# Mutating an antibody Fv against a bacterial toxin

Target, a bacterial toxin: MKYKFDYPEEKNLIIKATRGVGFEEIIEAIESGKVLDDIDHFNKRRYPNQRILIVSIKNKVYAVPYVIDKVRKVRFLKTIYPNRNLKKKYLKI

Starting Fv, numbered sequentially along each chain: VH: EVKLVESGGGLVKPGGSLKLSCAASGFTFSLYWMSWVRQSPEKRLEWVAEVLEIDDEEYYPDTVTGRFTISRDNAKNILYLEMSSLRSEDTAMYYCTRMYETEDAIGGFDYWGQGTLVTVSA VL: DILLTQSPASLSASVGETVTITCRASENIDDNLAWYQQKQGKSPQLLVYNTDDLAEGVPSRFSGSGSDTQFSLKINTLQPEDFGTYYCQHYSLFTYTFGGGTKLEIK

The two are predicted to dock like this:
């Protein structure tokens, strides 16, 4: 079953201003088949129910932590951050 | 020119609380991920907290999770560490650190303050 | 849980010598390793990141090498200011672990 995406609107404005990327661009990339992987969150103690989408946009790779809300049937995107080690791993640059 | 100046260390009893501050200057604070790293009397280094450029994106090791809270005030260029339920093993020099920034990712801690000493003793 | 084991724990050398310090990871960490120098009474300073990239202002007599689980810091032609303690450190997705340190003393 394919869930829709949701995200924090106020955080999106901050991320656009400071990181140059927004959740809308991430969602477009996911829907265009630019998901490189879907992995467990590295900090399971603090974030036990989160997974991380690895998303490619142009020549950048972003880690996108998310949770599945089964009641609302959404994948709720929590944040967006770049990661050099994932870029190196997935894009062979 | 990059300067990080920690303050707020001192002597505290086990179970006590303390709040550390780090004043940052010489760079655009709001663009950098910031961390706290401590050094024990035995000279062991341990990372204890990180906050991204957004205040609610915080990360901790298991050793301090639930007891320490990192935060930042981007308007004042101040990084904070709130410590509670302090134990004798929390005795250390606490350093404010800046993450090395690159276009794609962050690796390493490129600037460190001079540290502020926290002593947890009965 | 990644452990970093540094060798040797301490080392004596003379000015002008070349030394190599090693760091072994308990599992593959790719090239996600940094080196720091800490002089007596000072805070640590970044020397090398991503295994072999020199930090700004670091003299070229320092070099890092290695991959996966075996890493080295080489210091060519030791200078008086190079004595102190050296730490390796790995990083991955908000996980940072330091080695136990290598103390470099003047002979």
């Amino acid at each position: 079953m394919k869930y829709k995406f949701d995200y924090p609107e106020e955080k999106n404005l901050i991320i656009k201003a400071t990181r140059g990327v927004g959740f809308e661009e991430i969602i477009e990339a996911i829907e265009s088949g630019k998901v490189l992987d879907d992995i467990d969150h590295f900090n399971k103690r603090r974030y036990p129910n989160q997974r991380i989408l690895i998303v490619s946009i142009k020549n950048k790779v972003y880690a996108v932590p998310y949770v599945i809300d089964k009641v609302r049937k959404v994948r709720f995107l929590k944040t967006i951050y770049p990661n050099r080690n994932l870029k190196k791993k997935y894009l062979k640059i | 020119e990059v300067k990080l100046v920690e303050s707020g260390g001192g002597l505290v009893k086990p179970g006590g609380s303390l709040k550390l501050s780090c004043a940052a200057s010489g760079f655009t604070f709001s663009l950098y991920w910031m961390s706290w790293v401590r050094q024990s009397p035995e000279k062991r280094l341990e990372w204890v907290a990180e906050v991204l450029e957004i205040d609610d994106e915080e990360y901790y090791p298991d050793t301090v999770t639930g007891r320490f809270t990192i935060s930042r005030d981007n308007a004042k260029n101040i990084l904070y560490l709130e410590m509670s339920s302090l134990r004798s093993e929390d005795t250390a020099m606490y350093y404010c650190t800046r993450m090395y920034e690159t276009e794609d990712a962050i690796g390493g801690f490129d600037y460190w303050g001079q540290g502020t000493l926290v002593t947890v003793s009965a | 849980d990644i452990l970093l084991t540094q060798s040797p724990a301490s080392l004596s050398a003379s000015v002008g010598e070349t030394v190599t310090i090693t760091c072994r990871a308990s599992e593959n960490i790719d090239d996600n390793l940094a080196w720091y120098q800490q002089k007596q009474g000072k805070s640590p300073q970044l020397l090398v990141y991503n295994t072999d990239d020199l930090a700004e202002g670091v003299p070229s007599r320092f070099s890092g090498s290695g991959s996966d689980t075996q890493f080295s810091l080489k210091i060519n032609t030791l200078q008086p200011e190079d004595f102190g303690t050296y730490y390796c450190q790995h990083y991955s997705l908000f996980t940072y672990t330091f080695g136990g340190g290598t103390k470099l003393e003047i002979k």

All structures and binding effects here are computed with a model rather than measured.

## Mutant 1

Heavy-chain Asp104Ser in CDR-H3 accompanies light-chain Phe94Leu in CDR-L3. The starting Fv, our first reference, has no reliable placement on the toxin, so neither original residue has assignable contacts.

Predicted binding drops. The mutant also lacks a dependable pose, leaving no structural explanation, and is set aside.

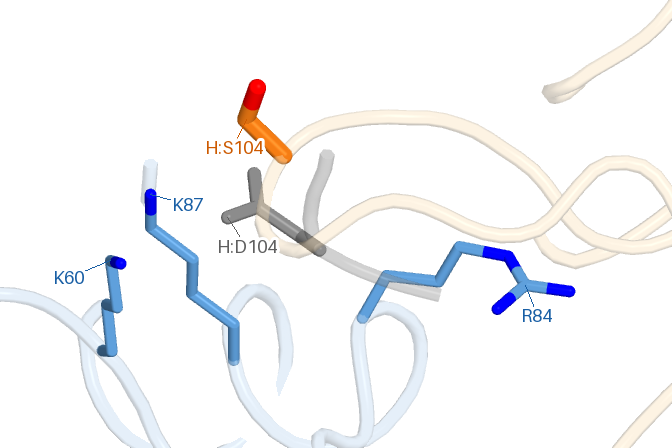
Heavy-chain Asp104Ser (old side chain gray, new orange) is shown with toxin Lys60, Arg84 and Lys87 (blue). Here and below, any dashes link polar atoms that lie close in one sampled model; some don't hold up in repeat predictions, and the text doesn't count them.

## Mutant 2

Heavy-chain Trp33Tyr, Tyr59Trp and Ala105Trp alter one residue in each heavy-chain CDR, again without known contacts.

Predicted affinity is compromised. The placement remains uncertain, so the cause cannot be traced, and the reference stands.

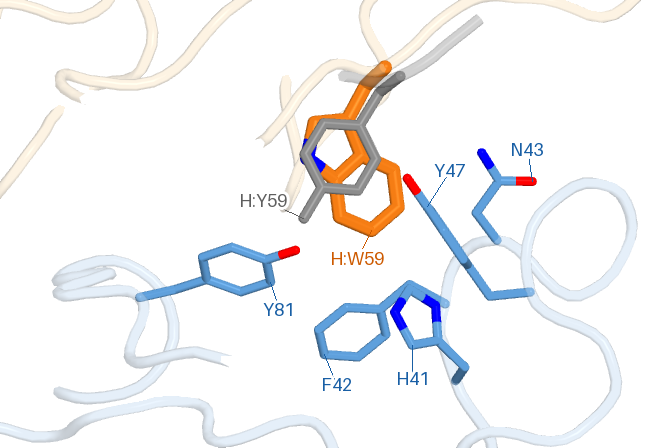
Heavy-chain Tyr59Trp is shown with toxin His41, Phe42, Asn43, Tyr47 and Tyr81.

## Mutant 3

Heavy-chain Ile54Leu in CDR-H2 is paired with light-chain Asn32Glu in CDR-L1. Neither original residue has an established partner.

Modelled binding moves upward, and this mutant becomes the reference. A credible pose emerges: heavy-chain Leu54 rests against helical toxin residues Glu10, Lys11 and Ile14, while light-chain Glu32 hydrogen-bonds to toxin Asn85. Contacts at two separate sites may together fix the orientation.

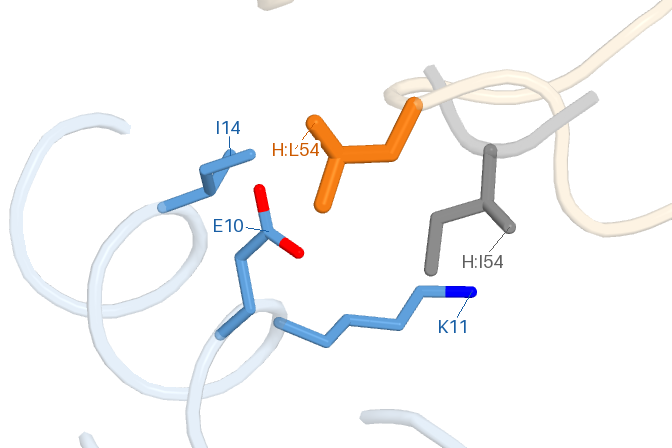
Heavy-chain Ile54Leu is shown with toxin Glu10, Lys11 and Ile14, the old binder superimposed on the new pose.

## Mutant 4

Heavy-chain Leu31Tyr replaces a CDR-H1 residue touching toxin Ile14. Light-chain Leu93Pro replaces one lying against toxin Phe42 and Tyr81.

This variant is predicted to outperform the reference, and succeeds it. Heavy-chain Tyr31 meets toxin Thr18, light-chain Pro93 retains only Tyr81, and heavy-chain Trp33 gains contact with that same tyrosine. A broad ring against the helix may help, as may proline stiffening CDR-L3.

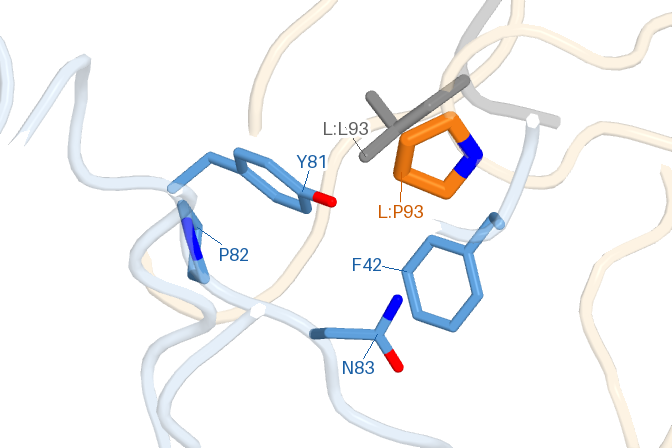
Light-chain Leu93Pro is shown with toxin Phe42, Tyr81, Pro82 and Asn83.

## Mutant 5

Heavy-chain Tyr31Met and Ile106Val join light-chain Pro93Ala. The original residues respectively touch toxin Thr18, graze Pro82 and lean on Tyr81.

Predicted binding falls, so the reference stays. Heavy-chain Met31 reaches toxin Ile14 and Thr18, heavy-chain Val106 skims Tyr81 and Pro82, and light-chain Ala93 keeps Tyr81. Heavy-chain Glu57 loses a salt bridge to toxin Lys11. With so much contact preserved, exchanging two rigid rings for more flexible residues may be the cost.

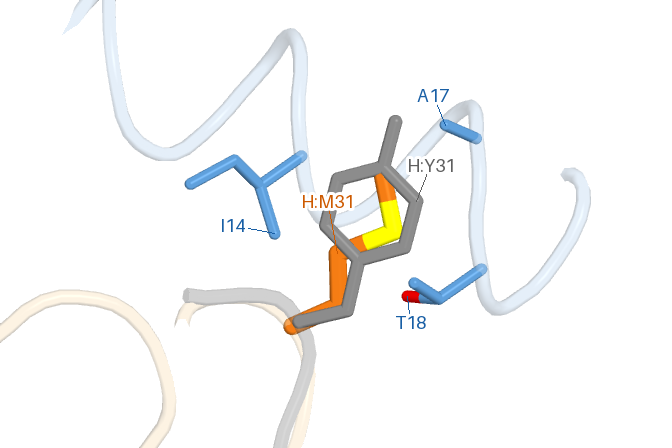
Heavy-chain Tyr31Met is shown with toxin Ile14, Ala17 and Thr18.

## Mutant 6

Light-chain Asp31Phe removes a carboxylate that pairs with toxin Arg84 and Lys88. Light-chain Asp53Leu, in CDR-L2, removes another at the fringe of Arg84.

Computed affinity is reduced, and both mutations are discarded. Light-chain Phe31 lies against toxin Lys88 and makes a backbone hydrogen bond to Asn85, while light-chain Leu53 remains peripheral. The salt bridges are gone, suggesting that this basic patch prefers acidic partners to hydrophobic ones.

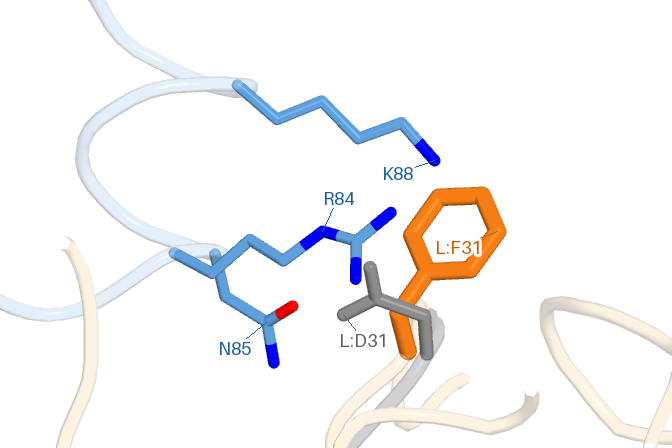
Light-chain Asp31Phe is shown with toxin Arg84, Asn85 and Lys88.

## Mutant 7

Heavy-chain Glu101Met replaces a CDR-H3 residue salt-bridged to toxin Arg19. Light-chain Asp30Tyr replaces one touching toxin Asn85.

The predicted direction is upward, giving a new reference. Heavy-chain Met101 still lies along toxin Arg19, and light-chain Tyr30 spans Asn85 and Lys89. Added packing may outweigh the lost charge pair, particularly since heavy-chain Glu53 also lies near Arg19 in later models, but neither mutation is tested alone.

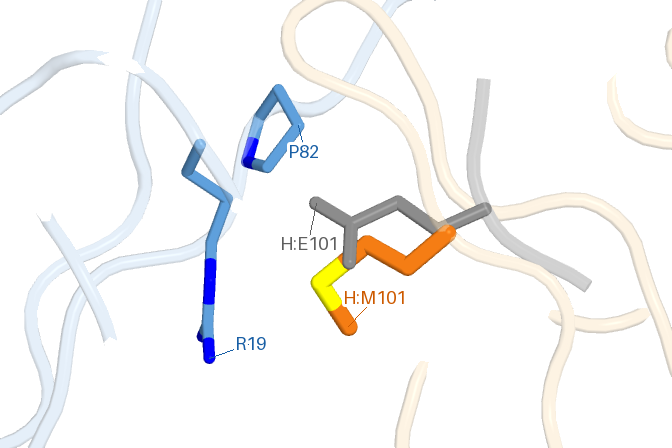
Heavy-chain Glu101Met is shown with toxin Arg19 and Pro82.

## Mutant 8

Three heavy-chain mutations coincide: Glu57Ser, Glu58Thr and Ala105Val. Glu57 forms a salt bridge with toxin Lys78 and a hydrogen bond with Gln50. The Glu58 backbone bonds to toxin Tyr47, and Ala105 touches toxin Arg84.

The variant surpasses the reference in predicted binding and is carried forward. Heavy-chain Ser57 hydrogen-bonds to toxin Lys11 and still touches Lys78, whereas Thr58 and Val105 only brush toxin Tyr47 and Pro82, respectively. Heavy-chain Trp33 gains toxin Thr79, and heavy-chain Glu53 gains Ile15. Smaller, neutral side chains may let the acidic CDR-H2 settle more closely.

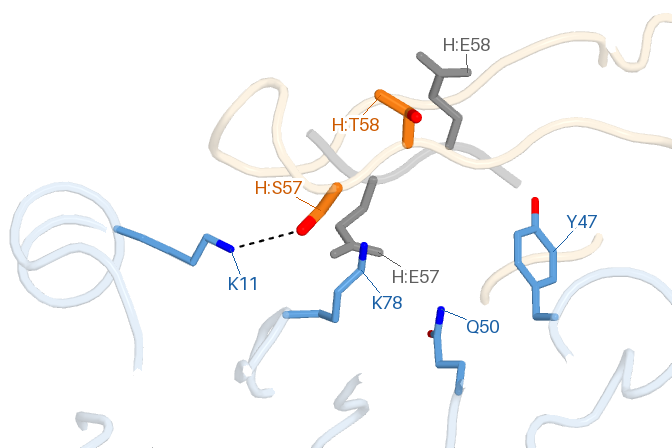
Heavy-chain Glu57Ser and Glu58Thr are shown with toxin Lys11, Tyr47, Gln50 and Lys78.

## Mutant 9

Heavy-chain Val105Lys changes a residue grazing toxin Pro82. Light-chain Ala55Glu changes one with no consistent toxin contact.

Binding is predicted to drop, and the reference is retained. Neither new charge finds a partner, and heavy-chain Leu54 and Asp56 lose toxin Pro8 and Phe76. A lysine near toxin Arg84 may be repelled, although the local contacts do not establish this.

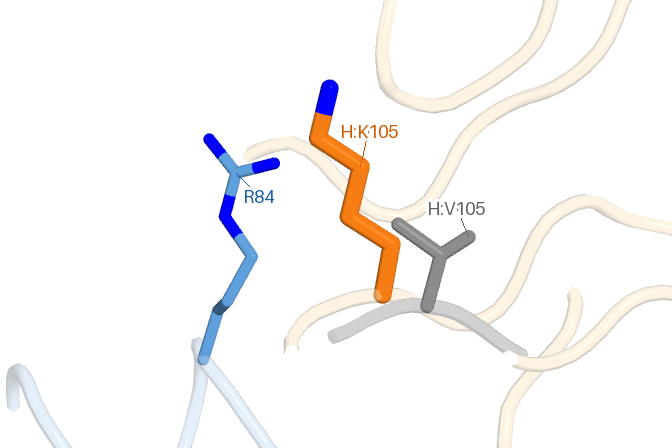
Heavy-chain Val105Lys is shown with toxin Arg84.

## Mutant 10

Heavy-chain Tyr31Ser and Ser57Lys accompany light-chain Phe94His. The tyrosine covers toxin Ala17 and Thr18, the serine contacts Lys11 and Lys78, and the phenylalanine lies against Pro65 and Tyr81.

Predicted affinity is severely compromised, and the mutant is rejected. No reliable pose survives. Plausibly, two packing contacts weaken while a positive charge arrives between two toxin lysines, but these effects cannot be separated.

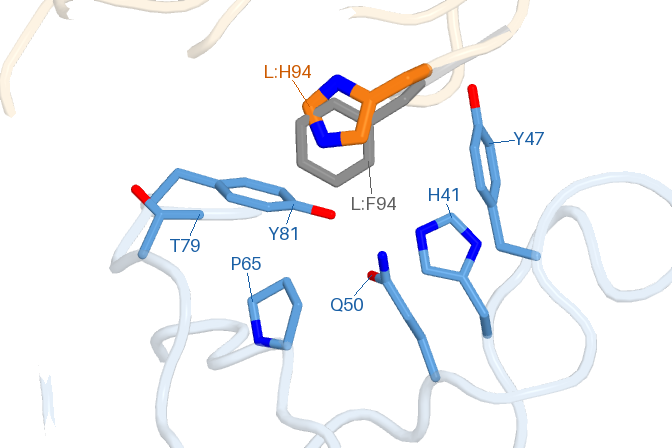
Light-chain Phe94His is shown with toxin His41, Tyr47, Gln50, Pro65, Thr79 and Tyr81.

## Mutant 11

Heavy-chain Glu53Asp and Tyr59Asn shorten two CDR-H2 side chains. Glu53 touches toxin Ile14 and Ile15, pairs with Arg19 and hydrogen-bonds to Thr79. Tyr59 packs against toxin Tyr47 and Gln50, also hydrogen-bonding to the latter.

Modelled binding moves sharply downward, so the reference holds. Heavy-chain Asp53 pairs with toxin Lys11 and Arg19 but loses Ile15 and Thr79. Heavy-chain Asn59 merely skims toxin Asn43, Arg46 and Tyr47. Preserving charge apparently cannot offset the combined loss of reach and aromatic surface.

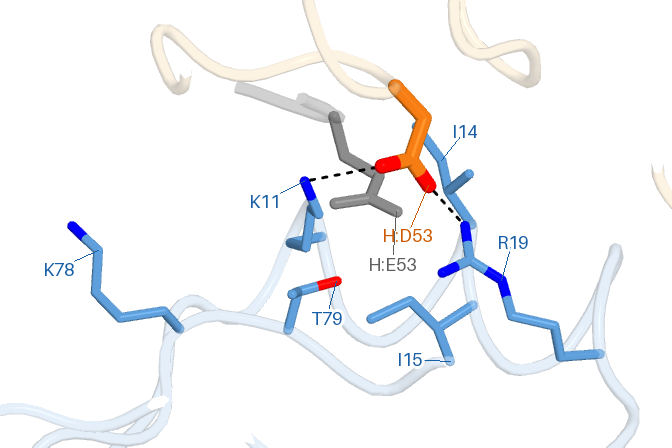
Heavy-chain Glu53Asp is shown with toxin Lys11, Ile14, Ile15, Arg19, Lys78 and Thr79.

## Mutant 12

Heavy-chain Met99Val and light-chain Ser92Ile alter CDR3 residues that make no persistent contact with the toxin.

Predicted binding roughly parallels that of the reference, which stays. Heavy-chain Val99 remains out of contact, while light-chain Ile92 reaches toxin Phe42. An additional hydrophobic contact evidently need not bring a net gain.

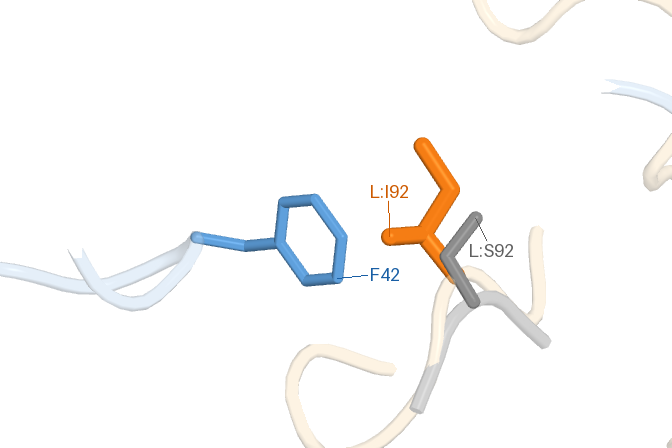
Light-chain Ser92Ile is shown with toxin Phe42.

## Mutant 13

Heavy-chain Ser57Glu restores the starting residue where serine contacts toxin Lys11 and Lys78. Heavy-chain Glu103Asp shortens a side chain lying against toxin Arg19.

Computed binding declines, and neither mutation is kept. Heavy-chain Glu57 and Asp103 form salt bridges with toxin Lys78 and Lys60, respectively. However, the position 57 hydrogen bond to Lys11 disappears, as does heavy-chain packing on toxin Pro8, Ile15 and Thr79. This partly reverses mutant 8, consistent with serine fitting better than glutamate, though Asp103 may contribute.

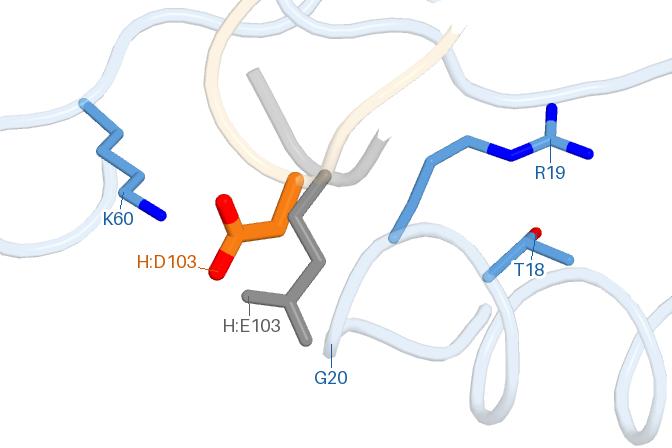
Heavy-chain Glu103Asp is shown with toxin Thr18, Arg19, Gly20 and Lys60.

## Mutant 14

Heavy-chain Leu52Ser removes a side chain resting on toxin Thr79. Heavy-chain Tyr59His changes the ring that meets toxin Tyr47 and Gln50.

Predicted affinity is greatly reduced, leaving the reference in place. Heavy-chain Ser52 only brushes toxin Lys11, and heavy-chain His59 keeps Tyr47 but loses Gln50. Heavy-chain Trp33 and Glu53 also release toxin Thr79. As in mutant 11, losing both Thr79 and Gln50 contacts probably undermines the interface.

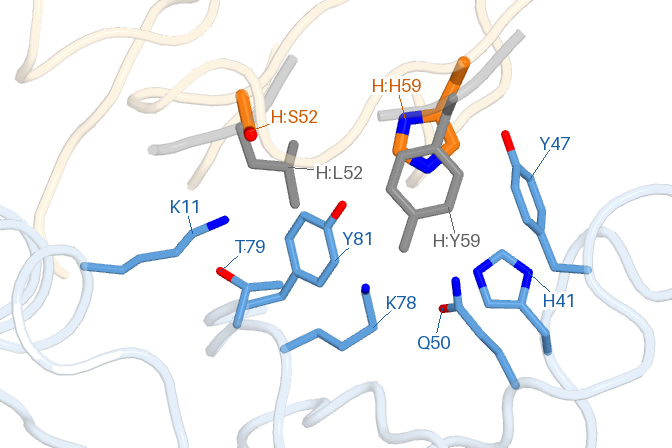
Heavy-chain Tyr59His and Leu52Ser are shown with toxin Lys11, His41, Tyr47, Gln50, Lys78, Thr79 and Tyr81.

## Mutant 15

The mutations are heavy-chain Ser30Leu, Val105Ile and Ile106Leu. The original residues respectively graze toxin Ile14, graze Pro82 and pack against Tyr81.

The predicted trend is downward, and the reference remains. Heavy-chain Leu30 and Ile105 now press on toxin Ile14 and Arg84, and heavy-chain Leu106 keeps Tyr81. Yet heavy-chain Trp33, Glu53 and Leu54 lose toxin Thr79, Ile15 and Pro8. Extra bulk may nudge these central residues out of place.

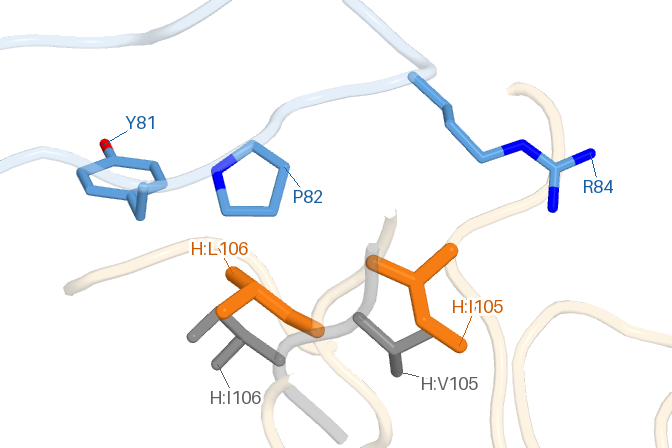
Heavy-chain Ile106Leu and Val105Ile are shown with toxin Tyr81, Pro82 and Arg84.

## What the predictions favor

The best design is mutant 8, with a confidently modelled interface and far better predicted binding than the starting Fv. It carries heavy-chain Leu31Tyr, Ile54Leu, Glu57Ser, Glu58Thr, Glu101Met and Ala105Val, plus light-chain Asp30Tyr, Asn32Glu and Leu93Pro.

Final sequence: VH: EVKLVESGGGLVKPGGSLKLSCAASGFTFSYYWMSWVRQSPEKRLEWVAEVLELDDSTYYPDTVTGRFTISRDNAKNILYLEMSSLRSEDTAMYYCTRMYMTEDVIGGFDYWGQGTLVTVSA VL: DILLTQSPASLSASVGETVTITCRASENIYDELAWYQQKQGKSPQLLVYNTDDLAEGVPSRFSGSGSDTQFSLKINTLQPEDFGTYYCQHYSPFTYTFGGGTKLEIK

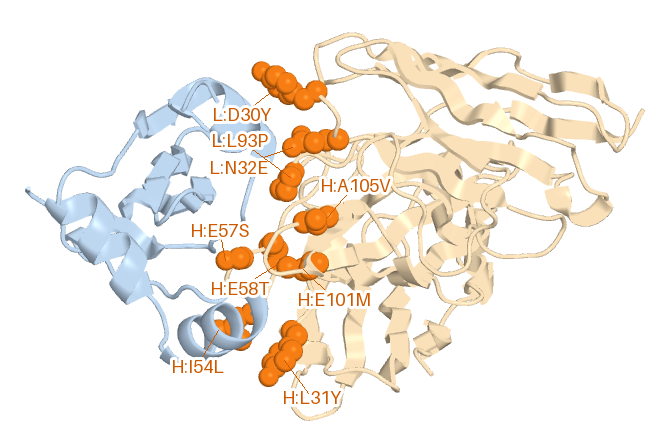
The final complex shows the toxin in pale blue, the Fv in pale orange and side chains differing from the start as orange spheres.

Because mutations come in groups, individual preferences are inferences. In the heavy chain, the models favor tyrosine at 31 against toxin Ala17 and Thr18, leucines at 52 and 54 against Thr79 and the Lys11 region, and tyrosine at 59 against Tyr47 and Gln50. Position 53 suits a glutamate long enough to reach Arg19 and Thr79, and position 57 a small, neutral hydrogen-bonding residue.

Toxin Tyr81 calls for hydrophobic partners: heavy-chain Trp33 and Ile106, and light-chain Pro93 and Phe94. Acidic heavy-chain Asp56, Asp62 and Asp104 meet toxin Lys11, Arg45 and Lys60. In the light chain, Asp31 pairs with toxin Arg84, Glu32 hydrogen-bonds to Asn83, and Tyr30 covers Asn85.

The predictions disfavor placing lysines beside the toxin's basic residues, shrinking heavy-chain 31, 52, 53 or 59, and replacing light-chain Asp31 with a hydrophobic residue. They also argue against adding bulk or salt bridges at the expense of the packing around toxin Thr79.